A lone tryptophan sits among the helices of our target, an LprI-like N-terminal domain protein (annotated as a lysozyme inhibitor) from an unclassified Caulobacter. Around it lie arginines, acidic residues and hydrophobic patches. The binder is a nanobody, numbered sequentially along its chain.

Target: MEQVQCFAGSRVAEDARLNRVYKALMARLKPAQRLALRDEQRAWIKDRDAACLPYYDETQYGQQGKVDGEECIIDRTILRANALARIGRR

Starting nanobody: QVKLEESGGGLVQAGGSLRLSCAASERILRRFNVAWFRQAPGAEREFVAVISASGGSTYYADSVKGRFTISRDNAKVTVYLQMNNLKREDTAVYFCAVGEVLNPGFFGEGAEYWGQGTQVTVSS

This is the structural model for those sequences.
């Protein structure tokens, strides 16, 4: 229960940062690029959930699984935001 | 510091085959989408192929479709690029890269880490 967080931010804070980075990138893209990014972001969310949500199965991972699931989501969200922030930079 | 190590490059006759390998830690290769890029002398680095972290999705540049296959070996956590029917225009330094982005058009700018490259030379 007192697991040390491996990441600096909360899930809420990192979701907010991803959203800000995503919106900023969308504003810089041409229409065809916006569609491609939107489709990829939707797919990325599904992939994140497929990778992380199984940890919440108590019959397989118990209470520790909830910690692992949150860390999985936070880590993936941070890395996604960092990757999107690099796009379009020189 | 993450290391991506390419291997399998070399000299091959046109029409021949090579298989490139991209090695890194299991954590890195299972976690990220993995792509191959190549750069010929005097040219910009160009996308070749990408495989998703899950292995469920692959995309190829039009110039290599039907000749190249990207795959993962989960037992070793290694990504391969099988190159068949090689042509002189395939001569380049080949780089593997890992990243969160899957889309070929965005992968290069969004990539997290790059390897140092391996030379592929296709003769006559």
């Amino acid at each position: 229960m007192e697991q040390v967080q491996c990441f600096a931010g909360s899930r809420v804070a990192e979701d907010a940062r991803l959203n800000r980075v995503y919106k900023a990138l969308m504003a810089r893209l041409k229409p065809a690029q916006r569609l491609a990014l939107r489709d990829e972001q939707r797919a990325w969310i599904k992939d994140r959930d497929a990778a992380c949500l199984p940890y919440y199965d108590e019959t397989q991972y118990g209470q520790q699984g909830k910690v692992d699931g949150e860390e999985c989501i936070i880590d993936r969200t941070i890395l996604r935001a960092n990757a999107l922030a690099r796009i379009g930079r020189r | 510091q993450v290391k991506l190590e390419e291997s399998g490059g070399g000299l091959v006759q046109a029409g021949g085959s090579l298989r490139l390998s991209c090695a890194a830690s299991e954590r890195i290769l299972r976690r990220f989408n993995v792509a191959w890029f190549r750069q010929a002398p005097g040219a910009e680095r160009e996308f070749v192929a990408v495989i998703s972290a899950s292995g469920g999705s692959t995309y190829y540049a039009d110039s290599v479709k039907g000749r190249f296959t990207i795959s993962r070996d989960n037992a070793k956590v290694t990504v391969y690029l099988q190159m068949n029917n090689l042509k002189r225009e395939d001569t380049a330094v080949y780089f593997c890269a890992v990243g969160e982005v899957l889309n070929p058009g965005f992968f290069g700018e969004g990539a997290e880490y790059w390897g140092q490259g391996t030379q592929v030379t296709v003769s006559s």

Every structure and binding outcome here is a computer prediction, not a measurement. The starting nanobody meets the target mostly through CDR3, which reaches that tryptophan, W44. Each mutant is built on, and compared with, the current lead: the best design so far.

## Mutant 1: R31E, V101R, N103Y, E112W

Problem: In CDR1, R31 packs against target R76. In CDR3, V101 grazes the target, N103 makes a backbone hydrogen bond with target E40, and E112 salt-bridges target R86. Is the nanobody a worse binder after these swaps?

Solution: Yes, it is predicted to bind far worse. No reliable pose emerges, and no single swap can be blamed.

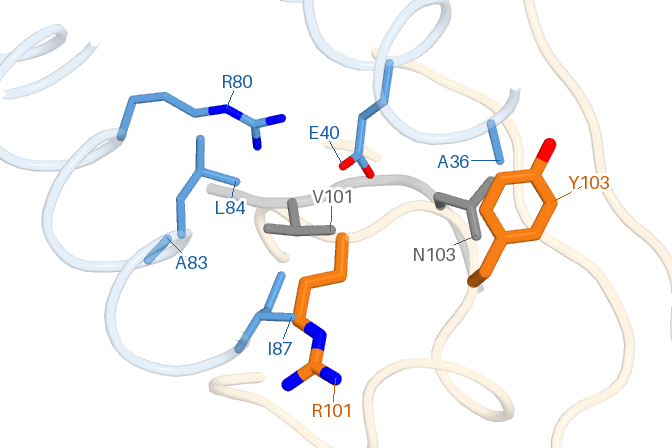
N103Y and V101R near target E40, R80 and I87, with old side chains gray, new ones orange and target residues blue. In every panel, a dashed line is a polar contact in that particular model; the text goes by what most predictions agree on, which may be fewer bonds.

## Mutant 2: N103I

Problem: N103 has just its backbone hydrogen bond with target E40. Verdict on isoleucine?

Solution: Neutral, by prediction, so the lead stays. I103 packs on target L37, but the pose shifts. The binder's N33 and V101 gain contacts while its R31, F32 and F106 lose some, and these may cancel.

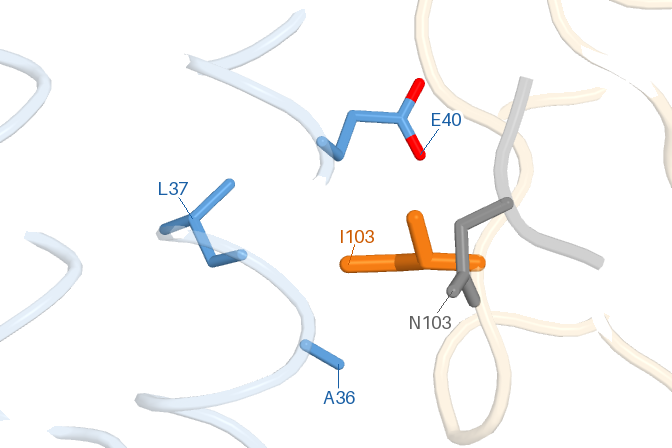
N103I beside target A36, L37 and E40.

## Mutant 3: E109L

Problem: CDR3's E109 rests on target I87 and hydrogen-bonds to the backbone of target G88. How does leucine look for binding?

Solution: Promising: predicted binding improves, and this becomes the current lead. L109 packs on target I87 and R90. In this version of the loop, the added nonpolar contact may outweigh the lost hydrogen bond.

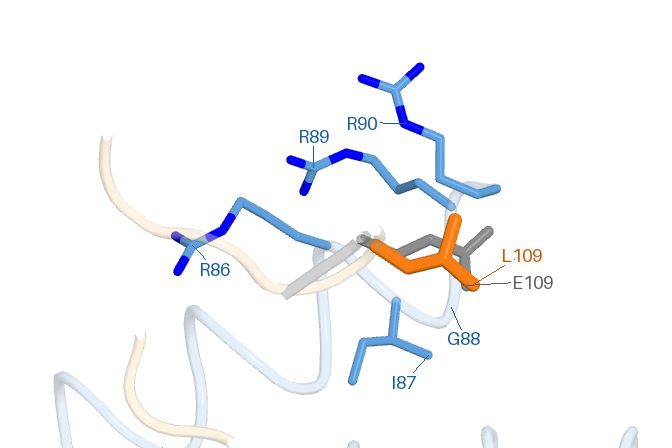
E109L with target I87, G88 and R90.

## Mutant 4: L109Q

Problem: L109 lies against target I87 and R90. How does glutamine change affinity?

Solution: It probably lowers predicted affinity, so leucine stays. The mutant has no dependable pose, leaving no contacts to explain why.

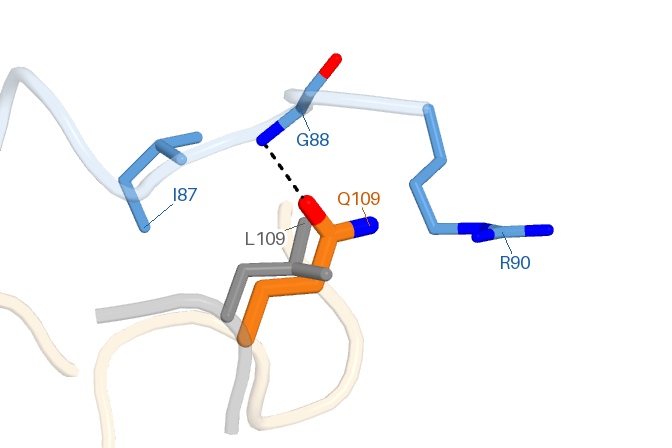
L109Q near target I87, G88 and R90.

## Mutant 5: G105E, G110A

Problem: In CDR3, G105 has no consistent contact, and G110 makes a backbone hydrogen bond with target R86. Is this pair harmful or helpful?

Solution: Helpful, the prediction says, and both swaps join the lead. E105 packs on and hydrogen-bonds to target Q33. A110 keeps the backbone bond and adds packing on target A83 and I87, though binder F106 leaves target A36 and L37. Replacing glycines may also stiffen the loop. Either swap could be responsible.

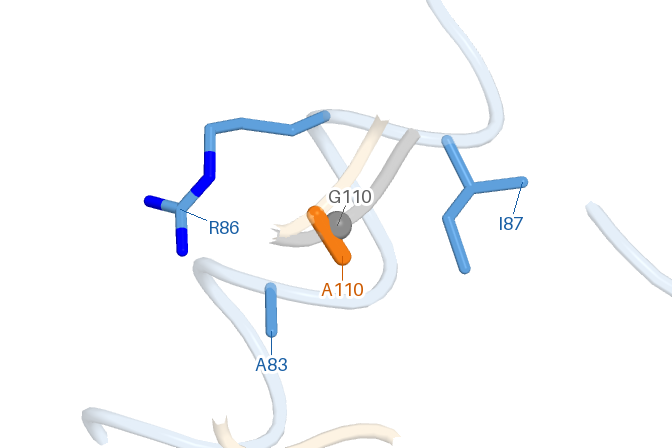
G110A against target A83, R86 and I87.

## Mutant 6: R31G, L102F, L109F, E112N

Problem: R31 leans on target R76, CDR3's L102 has a backbone bond with target E40, L109 packs on target I87, and E112 pairs with target R86. Do these swaps make a worse binder?

Solution: Yes, modelled binding is worse. The pose moves, and G31 and F109 hardly reach the target. F102 trades its backbone bond for packing, and N112 replaces the salt bridge with a hydrogen bond and contact with target L79. Gains elsewhere, including a salt bridge from binder E100 to target R80, apparently fall short.

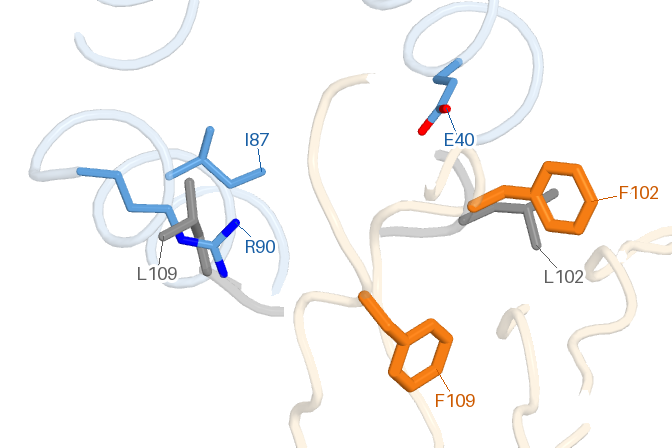
L102F and L109F with target E40, I87 and R90.

## Mutant 7: R31D

Problem: R31 packs on target R76, putting two positive charges close together. Verdict on aspartate?

Solution: Detrimental, as computed. Reversing the charge sounds attractive, but D31 only brushes R76 and forms no salt bridge. It may be too short to replace the arginine's packing.

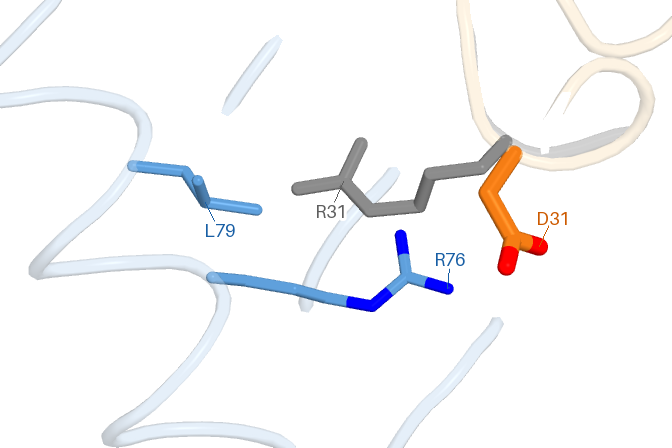
R31D near target R76 and L79.

## Mutant 8: E112Q

Problem: E112 forms a salt bridge with target R86. How does glutamine look here?

Solution: Poor; predicted binding deteriorates sharply. Q112 loses R86 and merely skims target L79, while binder F106 slips off target Q33. Glutamine is nearly glutamate's shape, so the missing charge is the likely cause.

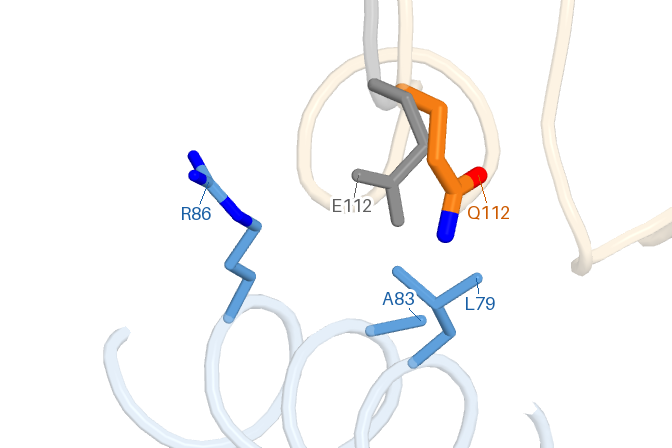
E112Q with target L79, A83 and R86.

## Mutant 9: E100D

Problem: CDR3's E100 hydrogen-bonds to target W44, packs on target L79, R80 and A83, and has a backbone bond with R80. How does shortening it change affinity?

Solution: It probably leaves computed affinity unchanged, and the swap is not kept. D100 retains the backbone bond and gains a salt bridge with R80, but gives up the W44 bond and the packing. It looks like an even trade.

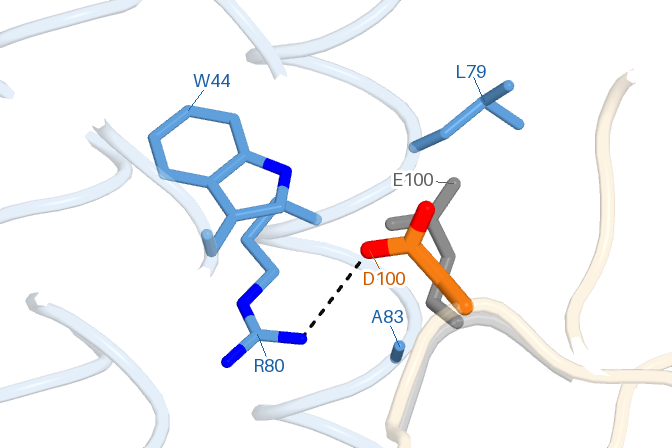
E100D among target W44, L79, R80 and A83.

## Mutant 10: L109Q

Problem: In the current lead, which now carries E105 and A110, L109 packs only on target I87. Is glutamine harmful or helpful?

Solution: Helpful, apparently: predicted binding improves and Q109 enters the lead. It keeps the I87 packing and hydrogen-bonds to the backbone of target G88. The same swap hurt in mutant 4. Perhaps E105 and A110 position the loop to suit glutamine, and leucine, no longer touching target R90, has less to offer.

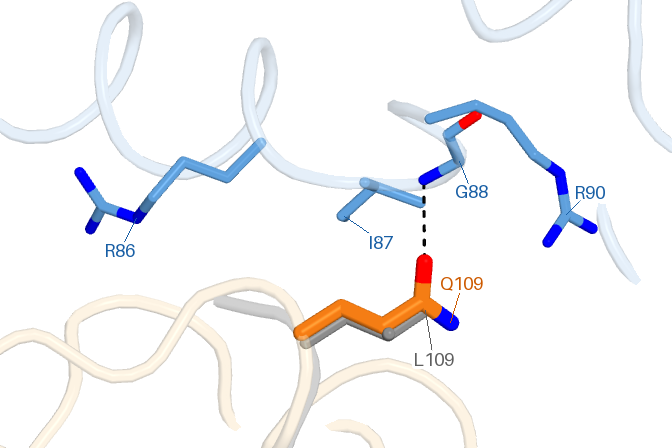
L109Q beside target R86, I87, G88 and R90.

## Mutant 11: E100K, F106L

Problem: E100 bonds with target W44 and R80, while CDR3's F106 packs on target L29, Q33 and I87. Is this mutant a worse binder than the current lead?

Solution: Yes, far worse in the prediction, with no trustworthy pose. Lysine would put a positive charge beside R80, and leucine offers less surface than phenylalanine. Either could matter.

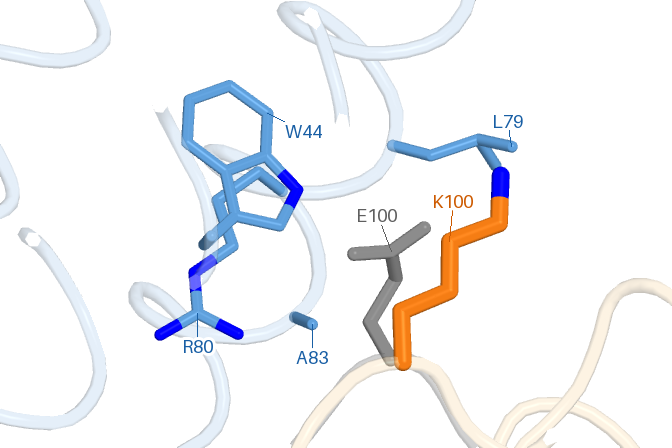
E100K laid onto the earlier design's pose, with target W44, L79, R80 and A83.

## Mutant 12: R31I, S52R, E100D, N103L

Problem: R31 sits against target R76, and CDR2's S52 makes no lasting contact. E100 engages target W44 and R80, and N103 has its backbone bond with target E40. Verdict on all four?

Solution: Beneficial, by prediction, and all four carry forward. R52 salt-bridges target D47. D100 salt-bridges R80, this time keeping the W44 bond. L103 retains the backbone bond and packs on target A36, L37 and E40. Meanwhile I31 makes only glancing contact, binder R30 sits near the like-charged target R76, and E105 lets go of target Q33. The new charge pairs and packing plausibly drive the gain, but no swap can claim it alone.

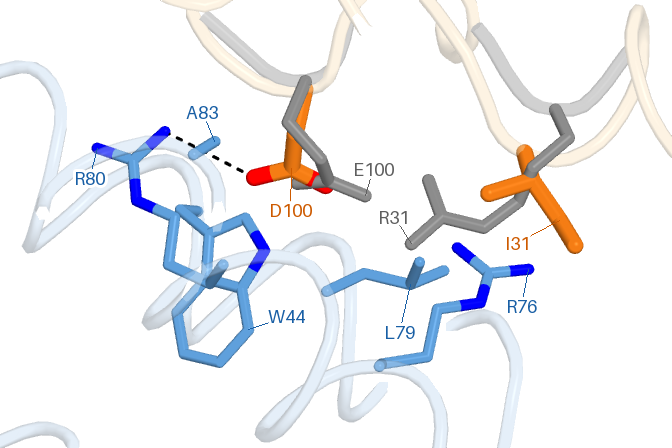
E100D and R31I with target W44, R76, L79 and R80.

## Mutant 13: L103F

Problem: L103 covers target A36, L37 and E40 and has a backbone bond with E40. How does a larger, aromatic side chain look?

Solution: Poor; modelled binding declines. F103 touches the same residues but loses the backbone bond, and binder Q109 comes off target I87. The ring may nudge the loop out of place, even though E105 regains its bond to target Q33.

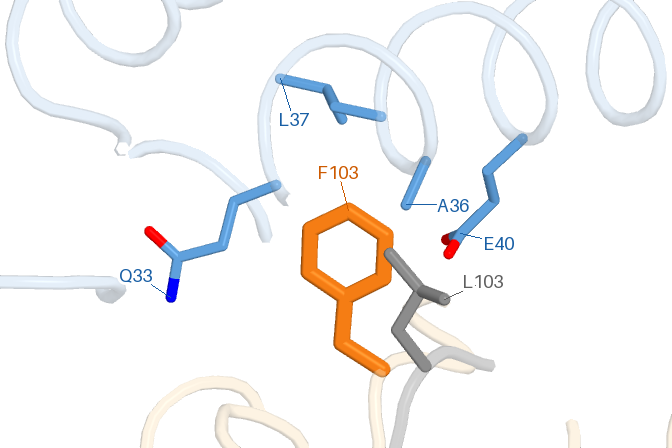
L103F against target Q33, A36, L37 and E40.

## Mutant 14: E112D

Problem: E112 is still paired with target R86. How does a shorter acid change affinity?

Solution: It probably lowers expected affinity. D112 keeps the salt bridge and binder E105 bonds to target Q33 again, so the contacts don't explain the drop. Glutamate's extra reach may give better geometry.

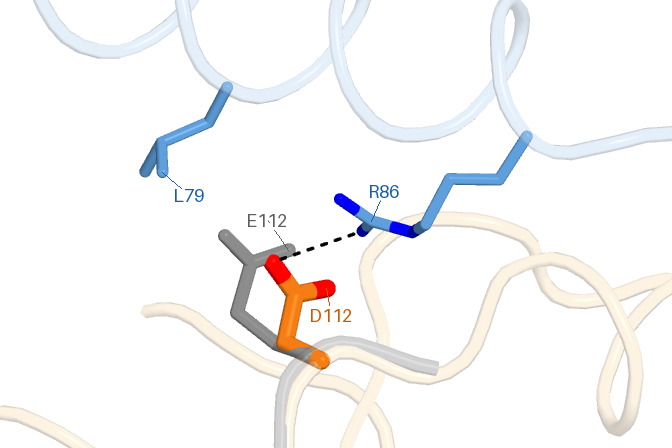
E112D near target L79 and R86.

## Mutant 15: R30D, L102Y, A110W, E112D

Problem: CDR1's R30 lies near target R76, and L102 has a backbone bond with target E40. A110 nestles against target A83 and I87, and E112 pairs with target R86. Harmful or helpful?

Solution: Harmful, apparently: predicted binding falls steeply and no convincing pose is found. E112D already hurts alone, and tryptophan may not fit where alanine sits.

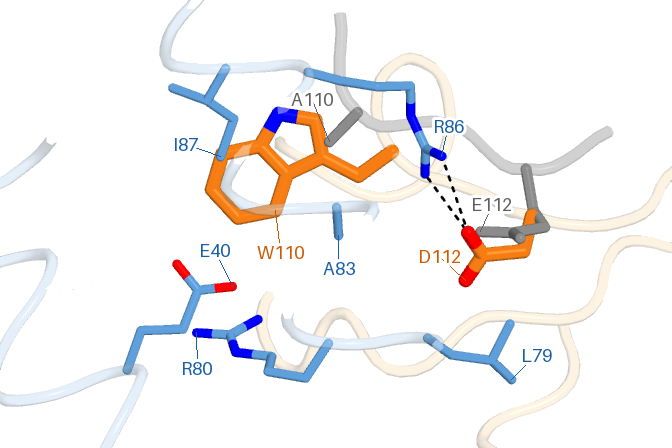
A110W and E112D with target A83, R86 and I87.

## Mutant 16: D100E, V101T, L102R, F106H

Problem: D100 holds target W44 and R80, and V101 lightly touches the target. L102 has its backbone bond with target E40, and F106 packs on target L29, Q33 and I87. Is the result a worse binder?

Solution: Yes, much worse as computed, and the pose is uncertain. Three hydrophobic CDR3 side chains turn more polar at once, which could disrupt packing or loop shape.

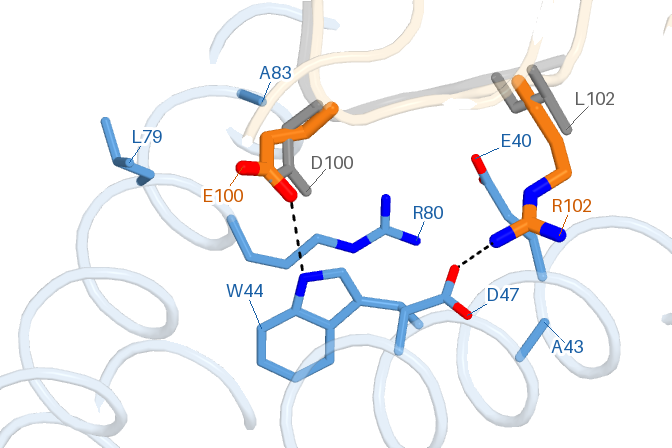
D100E and L102R near target E40, W44, D47 and R80.

## Mutant 17: S54G, D100E, V101T, A111L

Problem: CDR2's S54 grazes target D47. In CDR3, D100 bonds with target W44 and R80, V101 skims target A83 and its neighbours, and A111 brushes target R86. Verdict?

Solution: Strongly detrimental, by prediction, again without a reliable pose. This mutant shares D100E and V101T with mutant 16, but neither swap is tested alone on this lead, so the cause stays open.

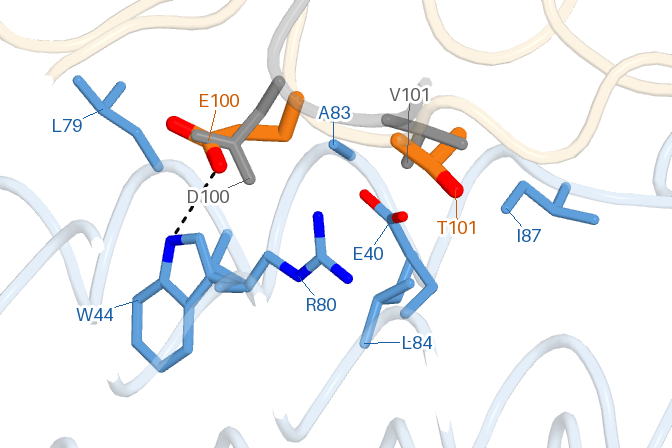
D100E and V101T with target E40, W44, R80 and A83.

## Mutant 18: F106V

Problem: F106 spans target L29, Q33 and I87. How does valine look for binding?

Solution: Poor; predicted binding weakens. V106 reaches only I87, and binder L103 stops packing on target E40. Valine is hydrophobic but seems too small to cover this patch.

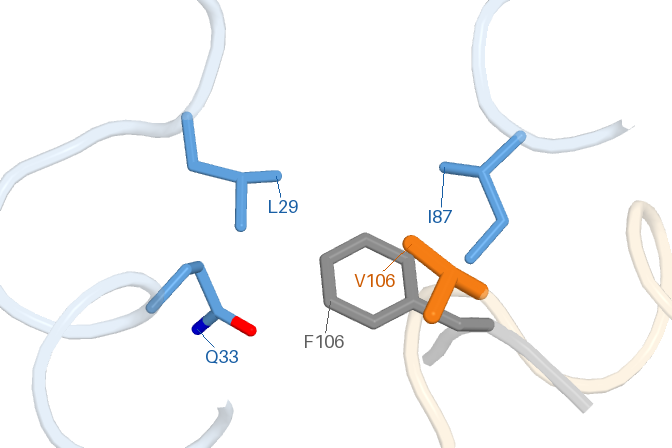
F106V with target L29, Q33 and I87.

## Mutant 19: F32Y, R52S, D100S, Q109E

Problem: CDR1's F32 packs on target L79, and R52 pairs with target D47. D100 bonds with target W44 and R80, and Q109 contacts target I87 and G88. How do these swaps change affinity?

Solution: They probably lower predicted affinity, so the lead stands. Y32 and E109 preserve their predecessors' contacts. S52 loses D47, and S100 still touches R80 but forfeits the salt bridge and the W44 bond. Those lost pairings are the likeliest explanation.

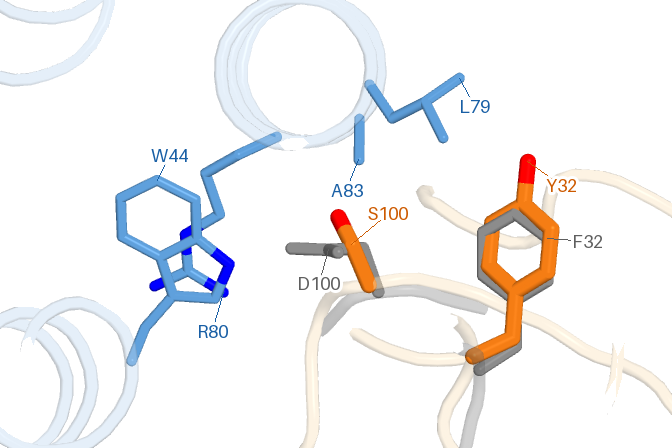
D100S and F32Y among target W44, L79, R80 and A83.

## The overall best

Mutant 12 is the best design, carrying R31I, S52R, E100D, N103L, G105E, E109Q and G110A. Its interface is confidently modelled, and it is predicted to bind far better than the starting nanobody.

Final nanobody: QVKLEESGGGLVQAGGSLRLSCAASERILRIFNVAWFRQAPGAEREFVAVIRASGGSTYYADSVKGRFTISRDNAKVTVYLQMNNLKREDTAVYFCAVGDVLLPEFFGQAAEYWGQGTQVTVSS

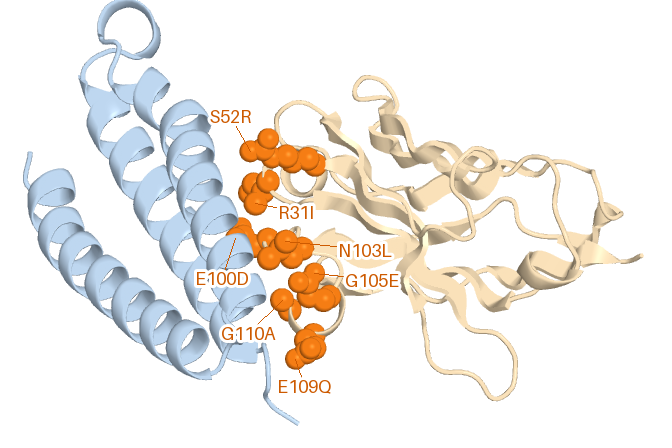
The final complex, with the target pale blue, the binder pale orange and side chains that differ from the start as orange spheres.

## What this target wants

The predictions favor a CDR3 that combines well-placed acids with fitted hydrophobic contacts. The clearest case is glutamate at binder position 112, facing target R86: shortening it hurts, and neutralizing it hurts badly. At 100, either aspartate or glutamate can engage target W44 and R80. Outside CDR3, the best design pairs R52 with target D47 and rests F32 on target L79, though neither is tested alone.

For packing, the predictions favor phenylalanine at 106 across target L29, Q33 and I87, leucine at 103 over target A36 and L37, and alanine at 110 against target A83 and I87. Glutamine suits 109, bonding to the backbone of target G88, but only in the loop carrying E105 and A110.

They argue against shrinking 106, putting a bulky ring at 103, and assuming that an acid at 31 will pair with target R76. Heavy rewrites of CDR3 often lose a reliable pose altogether, and any swap needs judging in the loop that will carry it.